Scientist: What is the target, and where does the binder sit on it?

Colleague: It is a PpiC domain-containing protein from Formosa, possibly just one domain of it. The site spans helices, strands and loops, with aromatic and other nonpolar patches among several lysines. The structures and binding effects here may be plausible, but all are computed rather than measured.

Scientist: The target sequence is: MSAVLCNAQDSFDGTIDDVATSEQAKIFIKQNKDLKGKYFVFNKEKHNTTLAKELFEMPVGRSKVYENEFNKTTYKIIDKHETTYYRASYIFIDSEGLDETDLKRLKQTIYSKFNQGQHFNDLVQRYSMDKNASRGGDTGWFINGKMPIEVEEELIKNNKNHYLNKLFTVDIPEKNWHYIILKTEEPKPIEEIQVIKITEAY

The starting design, a 77-residue minibinder, is: MKKLTIEEQKEIIKSLIEEFKKNEKIDIKYTLTYDKKEKEFKFEVKNSKKSLQPIIANQIFELEQEFEIAKDEVEIQ

Backbone model:
């Protein structure tokens, strides 16, 4: 423990070899700022570059060193596990300036058009009020902590209550926020590795 | 890779970022430049007004991380 925790008189007593948890990695980075430490989470569905592939093949606790004429860079695998990810598409409505009748009518219009066979991407582009509309409202693969808590309640905790390719609504009235959500994927376990990187300049 | 020009490095970094955006269906604009004074690449997202939703803020964070990864891909080769 003391090798990981820096005091005013012990600036380089610990090494990267002492880091075994994400919490220790964050402490190590703060205590060793001249190492320009960074903490990464690599996701096997999102990261498939040459570096990522090499790191995914390494066991937990192993380090790999890369050198060029300016720097020595060390990557250490701290943890490897599967994380369950979630995915949906949504239409966002800000109801500020809409009365309840107009809001209800808008939601009914969207549901009716979807049930009549209109593609959800088109409905998103037409009706959604946020930037994600240009991408068909797709959340991408996400985990807890990345969406409003009310949306996460339904997409994560209550996911099994919703059917693929069926719409449902999440309302956050205190914010005037309304989500019409299409469940596009079942939850998916995705392999992740947690990595600490340090860089030592020559 | 040690013999790549700055423009070649820039194109590789840009290509990696664009592939990530395509796969993750992110439609967020950015600039990628090389600062000759600092001798490093700079990455800036242009889409801050459209981050009303938490998912957009997360997408910006993911792009910033992808830039760092792409930079490493070029530098460690």
């Amino acid at each position: 423990m003391s090798a990981v925790l820096c005091n005013a008189q012990d600036s380089f007593d610990g090494t990267i070899d002492d880091v075994a948890t994400s919490e220790q990695a964050k402490i190590f980075i703060k205590q060793n700022k001249d190492l320009k430490g960074k903490y990464f989470v690599f996701n096997k569905e999102k990261h498939n570059t040459t570096l990522a592939k090499e790191l995914f093949e390494m066991p937990v606790g192993r380090s790999k060193v890369y050198e060029n004429e300016f720097n020595k860079t060390t990557y250490k695998i701290i943890d490897k596990h599967e994380t369950t990810y979630y995915r949906a598409s949504y239409i966002f409505i800000d109801s500020e300036g809409l009365d309840e009748t107009d809001l209800k009518r808008l939601k009914q219009t969207i549901y009716s058009k979807f049930n009549q066979g209109q593609h959800f991407n088109d409905l998103v582009q037409r009706y959604s009020m946020d930037k994600n509309a240009s991408r068909g409202g797709d959340t991408g693969w996400f985990i807890n902590g990345k969406m409003p808590i009310e949306v996460e309640e339904e997409l994560i905790k209550n996911n099994k209550n919703h059917y693929l390719n069926k719409l449902f609504t999440v309302d956050i009235p205190e914010k005037n926020w309304h989500y019409i959500i299409l469940k596009t994927e079942e939850p998916k376990p995705i392999e992740e590795i947690q990595v600490i990187k340090i860089t030592e300049a020559y | 890779m040690k013999k790549l020009t700055i423009e070649e490095q820039k194109e590789i970094i840009k290509s990696l970022i664009e592939e990530f955006k395509k796969n993750e269906k992110i439609d967020i604009k950015y600039t990628l430049t090389y600062d000759k004074k600092e001798k490093e690449f700079k990455f800036e997202v242009k889409n801050s007004k459209k981050s009303l939703q938490p998912i957009i803020a997360n997408q910006i964070f993911e792009l910033e991380q992808e830039f760092e990864i792409a930079k490493d891909e070029v530098e460690i080769q």

What does F20Y do to the binder's predicted affinity?

Colleague: It lowers it. F20, in the binder's first helix, rests against target K46. Tyrosine adds only a hydroxyl, yet the mutant cannot be placed reliably on the target, so the cause is unclear.

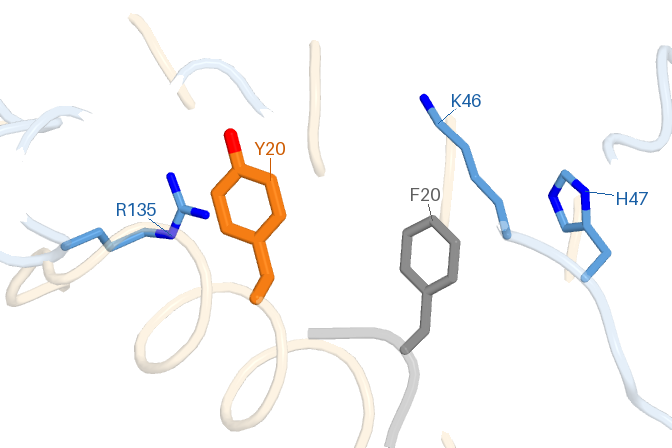
F20Y overlaid on the earlier pose, with the old side chain gray, the new one orange, and target K46, H47 and R135 blue. Dashes in these pictures mark polar contacts in a single prediction; some don't hold up in repeat predictions, and the text doesn't count them.

Scientist: Does I76T undermine what the running best already does well?

Colleague: No, it is predicted to keep pace. I76, late in the binder's second helix, lies against target L51 and Y66. The smaller threonine keeps Y66 and trades L51 for target Y75. A tie leaves the running best unchanged.

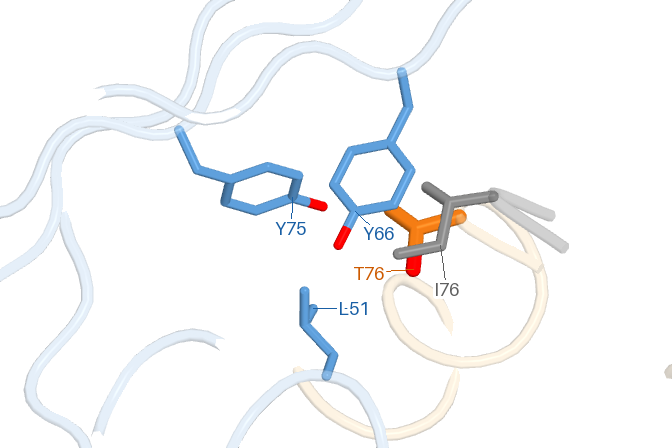
I76T beside target L51, Y66 and Y75.

Scientist: Is binding worse or better with I76M?

Colleague: Neither, as modelled. Methionine retains target L51 and Y66 and also reaches T50, while binder F20 and D27 lose contacts. Position 76 seems to accept differently shaped side chains.

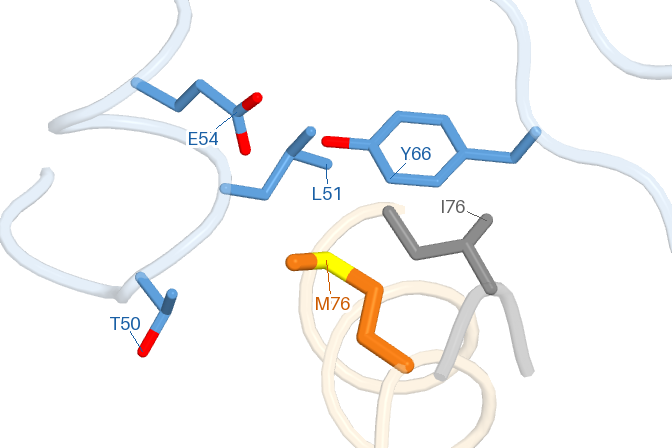
I76M with target T50, L51, E54 and Y66.

Scientist: Does E68R render the binder less effective?

Colleague: Yes, predicted binding weakens. E68, in the binder's second helix, touches target F40 and forms a salt bridge with target K38. The mutant has no dependable placement, but a positive arginine facing that lysine would plausibly turn attraction into repulsion.

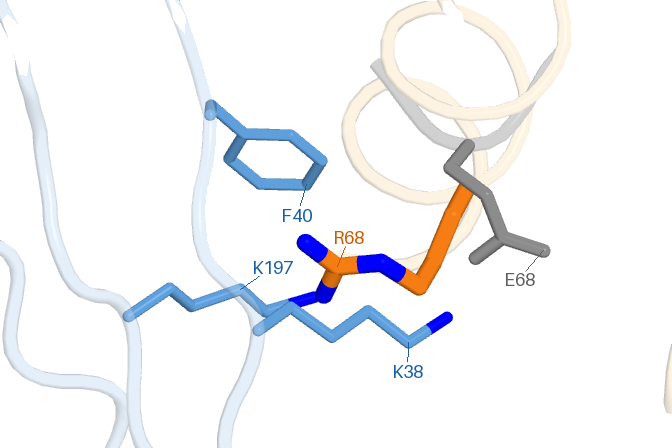
E68R overlaid on the earlier pose, near target K38, F40 and K197.

Scientist: True or false: D27Q would boost affinity.

Colleague: False; computed affinity stays level. The binder's loop residue D27 hydrogen-bonds to target S134 and leans on R135. Glutamine makes no lasting contact, which suggests those interactions contribute little.

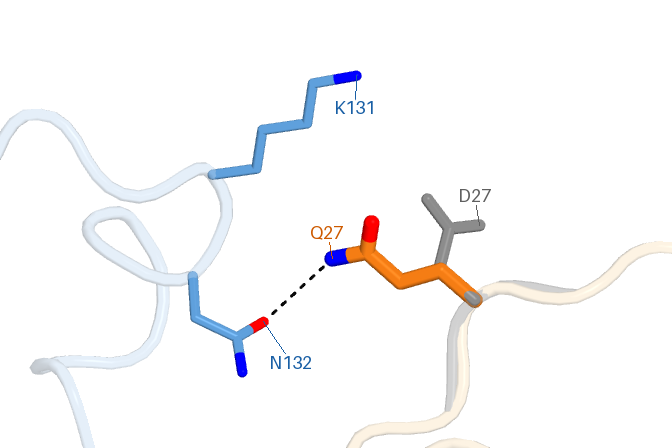
D27Q with the old binder overlaid on the new pose, near target K131 and N132.

Scientist: What does Q53M do to affinity?

Colleague: It is predicted to lower it. Binder Q53 sits in a loop against target F92, D130 and Y179, hydrogen-bonding to the tyrosine. Methionine is similar in length but lacks the polar amide, and no trustworthy bound arrangement emerges. Polarity may matter here.

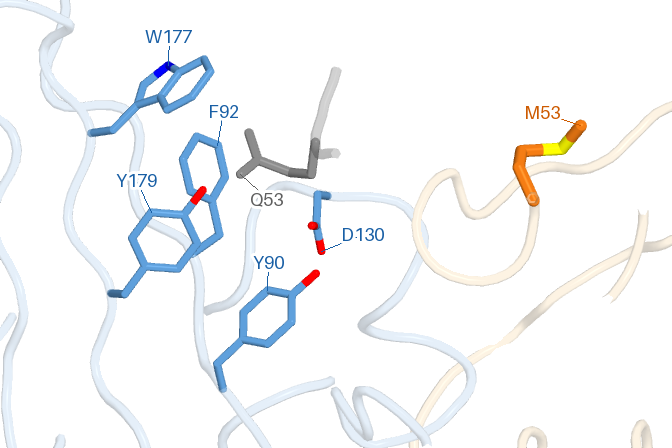
Q53M overlaid on the earlier pose, among target Y90, F92, D130, W177 and Y179.

Scientist: Does P54V undermine the running best?

Colleague: Yes, modelled binding suffers. P54 opens the binder's second helix and nestles against target M147 and P148. With valine, the binder's position becomes uncertain. Proline's ring may supply both a snug fit and a rigid backbone where the helix begins.

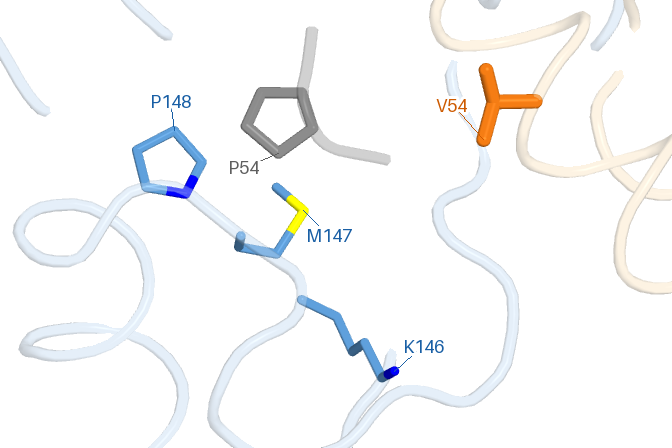
P54V overlaid on the earlier pose, beside target K146, M147 and P148.

Scientist: Is binding worse or better with I55L?

Colleague: Neither; it is expected to be about the same. Binder I55 fits against target Y90, T139 and M147, whereas leucine only grazes target K146. Binder E24 gains a salt bridge to target K46, which might offset the lost packing.

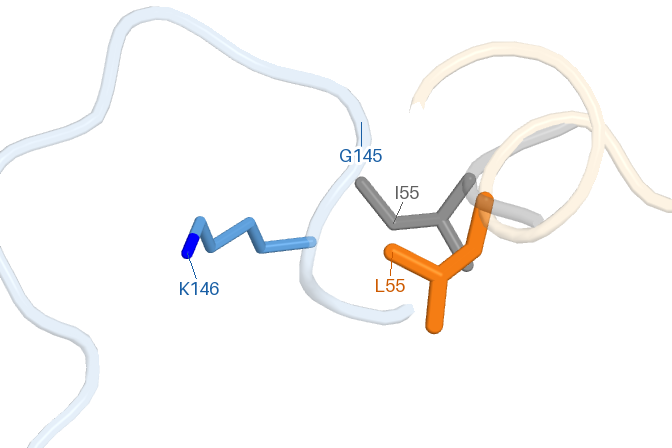
I55L with the old binder overlaid on the new pose, near target G145 and K146.

Scientist: Does Q53E make the binder less effective?

Colleague: No, about equally effective in the predictions. Glutamate gives up the hydrogen bond to target Y179 and only brushes target D130 and K131. That bond therefore looks dispensable, and the contrast with methionine suggests that staying polar matters more.

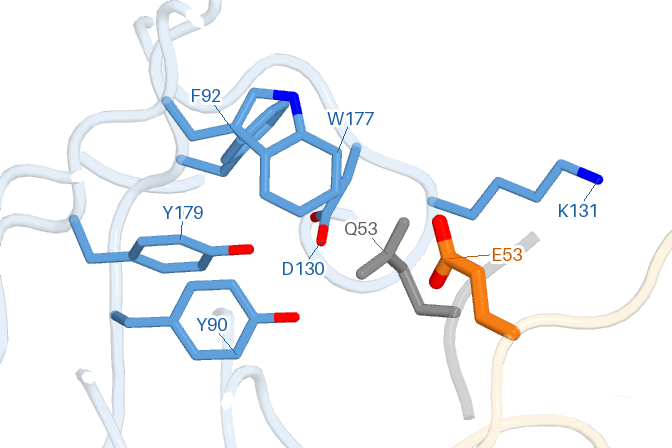
Q53E among target Y90, F92, D130, K131, W177 and Y179.

Scientist: True or false: F61E would boost affinity.

Colleague: True, predicted affinity goes up, and this mutant becomes the running best. Neither side chain at this spot in the binder's second helix touches the target steadily, so direct contacts don't explain it. A negative charge may suit the target's lysine-bearing surface better than a greasy ring does.

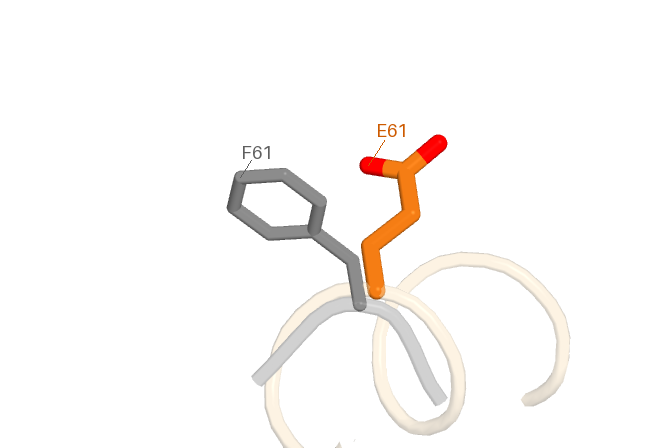
F61E, with no target residue close enough to be drawn.

Scientist: What does adding E66Q do to affinity?

Colleague: It raises the computed affinity, so the running best is now F61E+E66Q. Glutamate and glutamine both just skim target H47 from the binder's second helix. The swap removes a charge while keeping the shape, but the contacts reveal no reason for the gain.

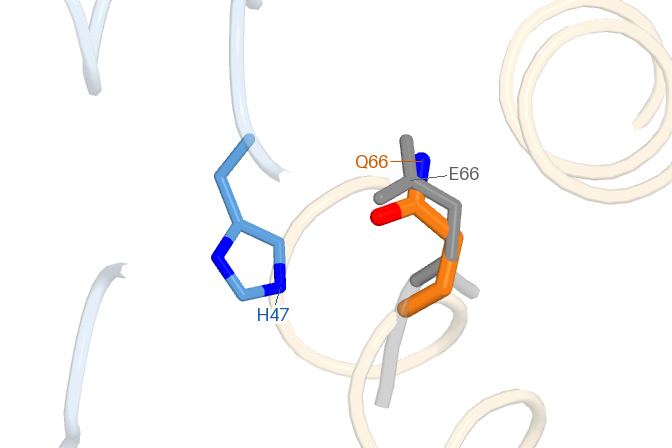
E66Q beside target H47.

Scientist: Does L52I undermine what that design does well?

Colleague: No, it is predicted to build on it, and the swap is carried forward. In a binder loop, L52 hardly reaches target W177, while isoleucine settles against it. Branching closer to the backbone may fit the flat indole better. Binder E61 also gains a salt bridge to target K146, although binder K25 stops resting on target R135.

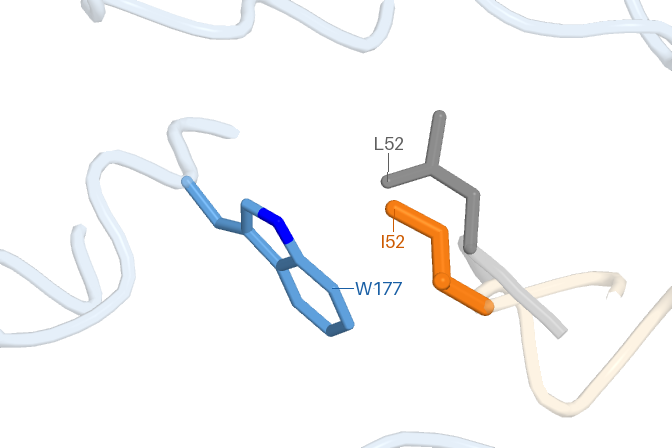
L52I beside target W177.

Scientist: Is binding worse or better with F20W?

Colleague: Neither; predicted binding holds steady, and F20 stays. Phenylalanine lies against target K46, whereas tryptophan hydrogen-bonds to that residue's backbone. Since this larger ring is tolerated, bulk alone seems unlikely to explain the tyrosine result, though that swap is on the starting design.

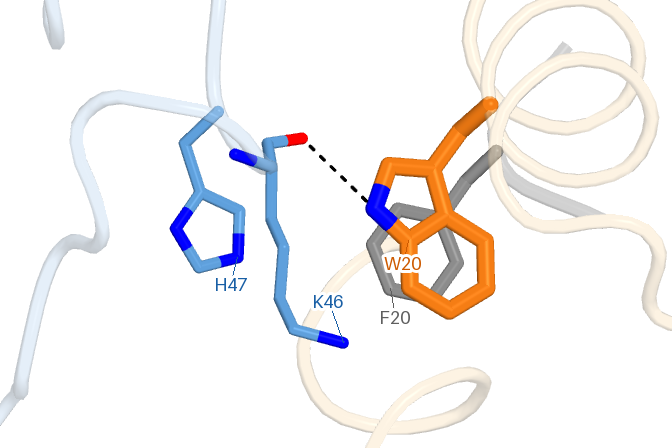
F20W with target K46 and H47.

Scientist: Does D72A render the binder less effective?

Colleague: No, more effective as modelled, and it joins the running best. D72, in the binder's second helix, touches target F40, hydrogen-bonds to Y75 and forms a salt bridge with K197. Alanine has only glancing contact with target F40, L51 and Y75. Perhaps stripping water from a carboxylate beside those largely nonpolar residues costs more than its bonds repay.

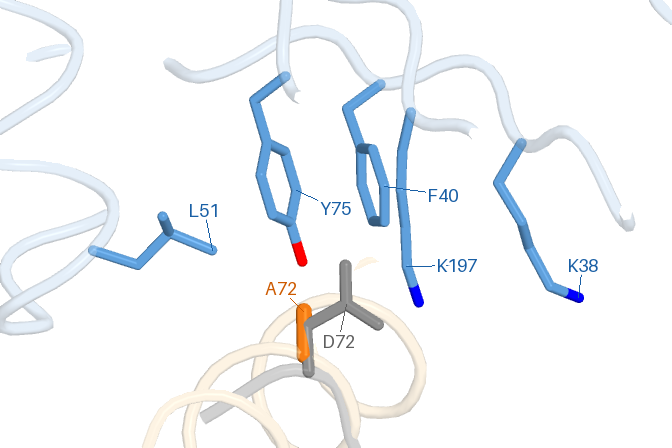
D72A among target K38, F40, L51, Y75 and K197.

Scientist: True or false: Q65R would boost affinity.

Colleague: False; expected affinity stays level, so Q65 remains. This binder glutamine lightly touches target V41, and arginine adds only a faint contact with target H47. Elsewhere some contacts drop away, including binder Q59's hydrogen bond to target N132. The added charge appears to find no partner.

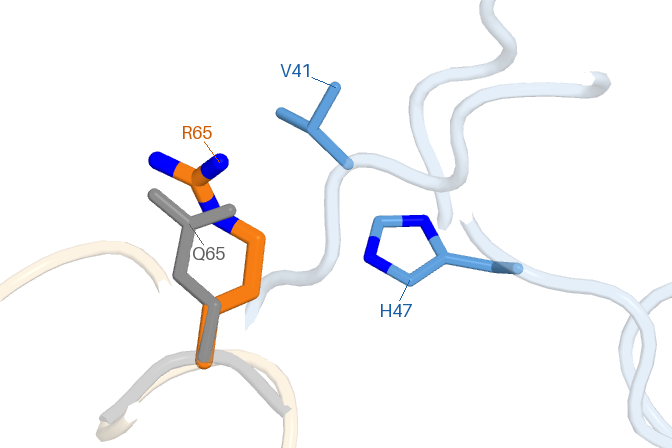
Q65R near target V41 and H47.

Scientist: What does E24T do to affinity?

Colleague: It lowers predicted affinity. E24, in the binder's first helix, lies along target K46 and forms a salt bridge with it, while its backbone hydrogen-bonds to target R135. Threonine merely grazes R135. Being short and neutral, it probably cannot hold the lysine as glutamate does.

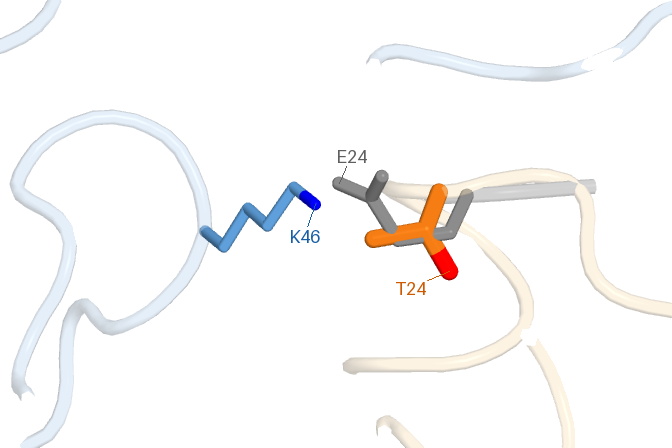
E24T near target K46.

Scientist: Which design comes out best overall?

Colleague: F61E+E66Q+L52I+D72A, which is predicted to bind far better than the start and has a confidently modelled interface.

Its sequence is: MKKLTIEEQKEIIKSLIEEFKKNEKIDIKYTLTYDKKEKEFKFEVKNSKKSIQPIIANQIEELEQQFEIAKAEVEIQ

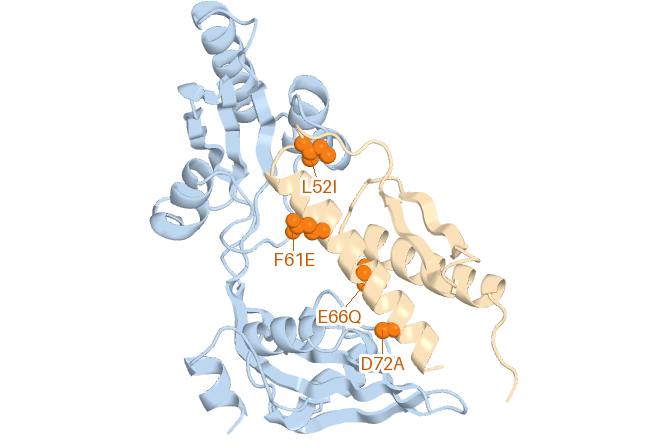
The whole final complex, with the target pale blue, the binder pale orange and the side chains that differ from the start as orange spheres.

Scientist: So what does this target want from a binder?

Colleague: The predictions favor acidic side chains placed opposite its lysines: binder E24 and E62 at target K46, binder E68 at target K38, binder E61 at target K146, and binder E75 at target K197. Placement seems to matter more than net charge, since neutral glutamine at 66 and small alanine at 72 both outdo acids.

They also favor nonpolar packing, with binder I52 by target W177, binder P54 on target M147 and P148, and binder F20 along target K46. Binder I55 and I76 cover further patches but tolerate the swaps tried. Binder I69 lies on target F40 and F42, and binder E73 hydrogen-bonds to target T49 and T50, though no mutant tests either. Position 53 appears to prefer a polar side chain.

The swaps to avoid, by these predictions, are tyrosine at 20, threonine at 24, methionine at 53, valine in place of the proline at 54, and a charge reversal at 68.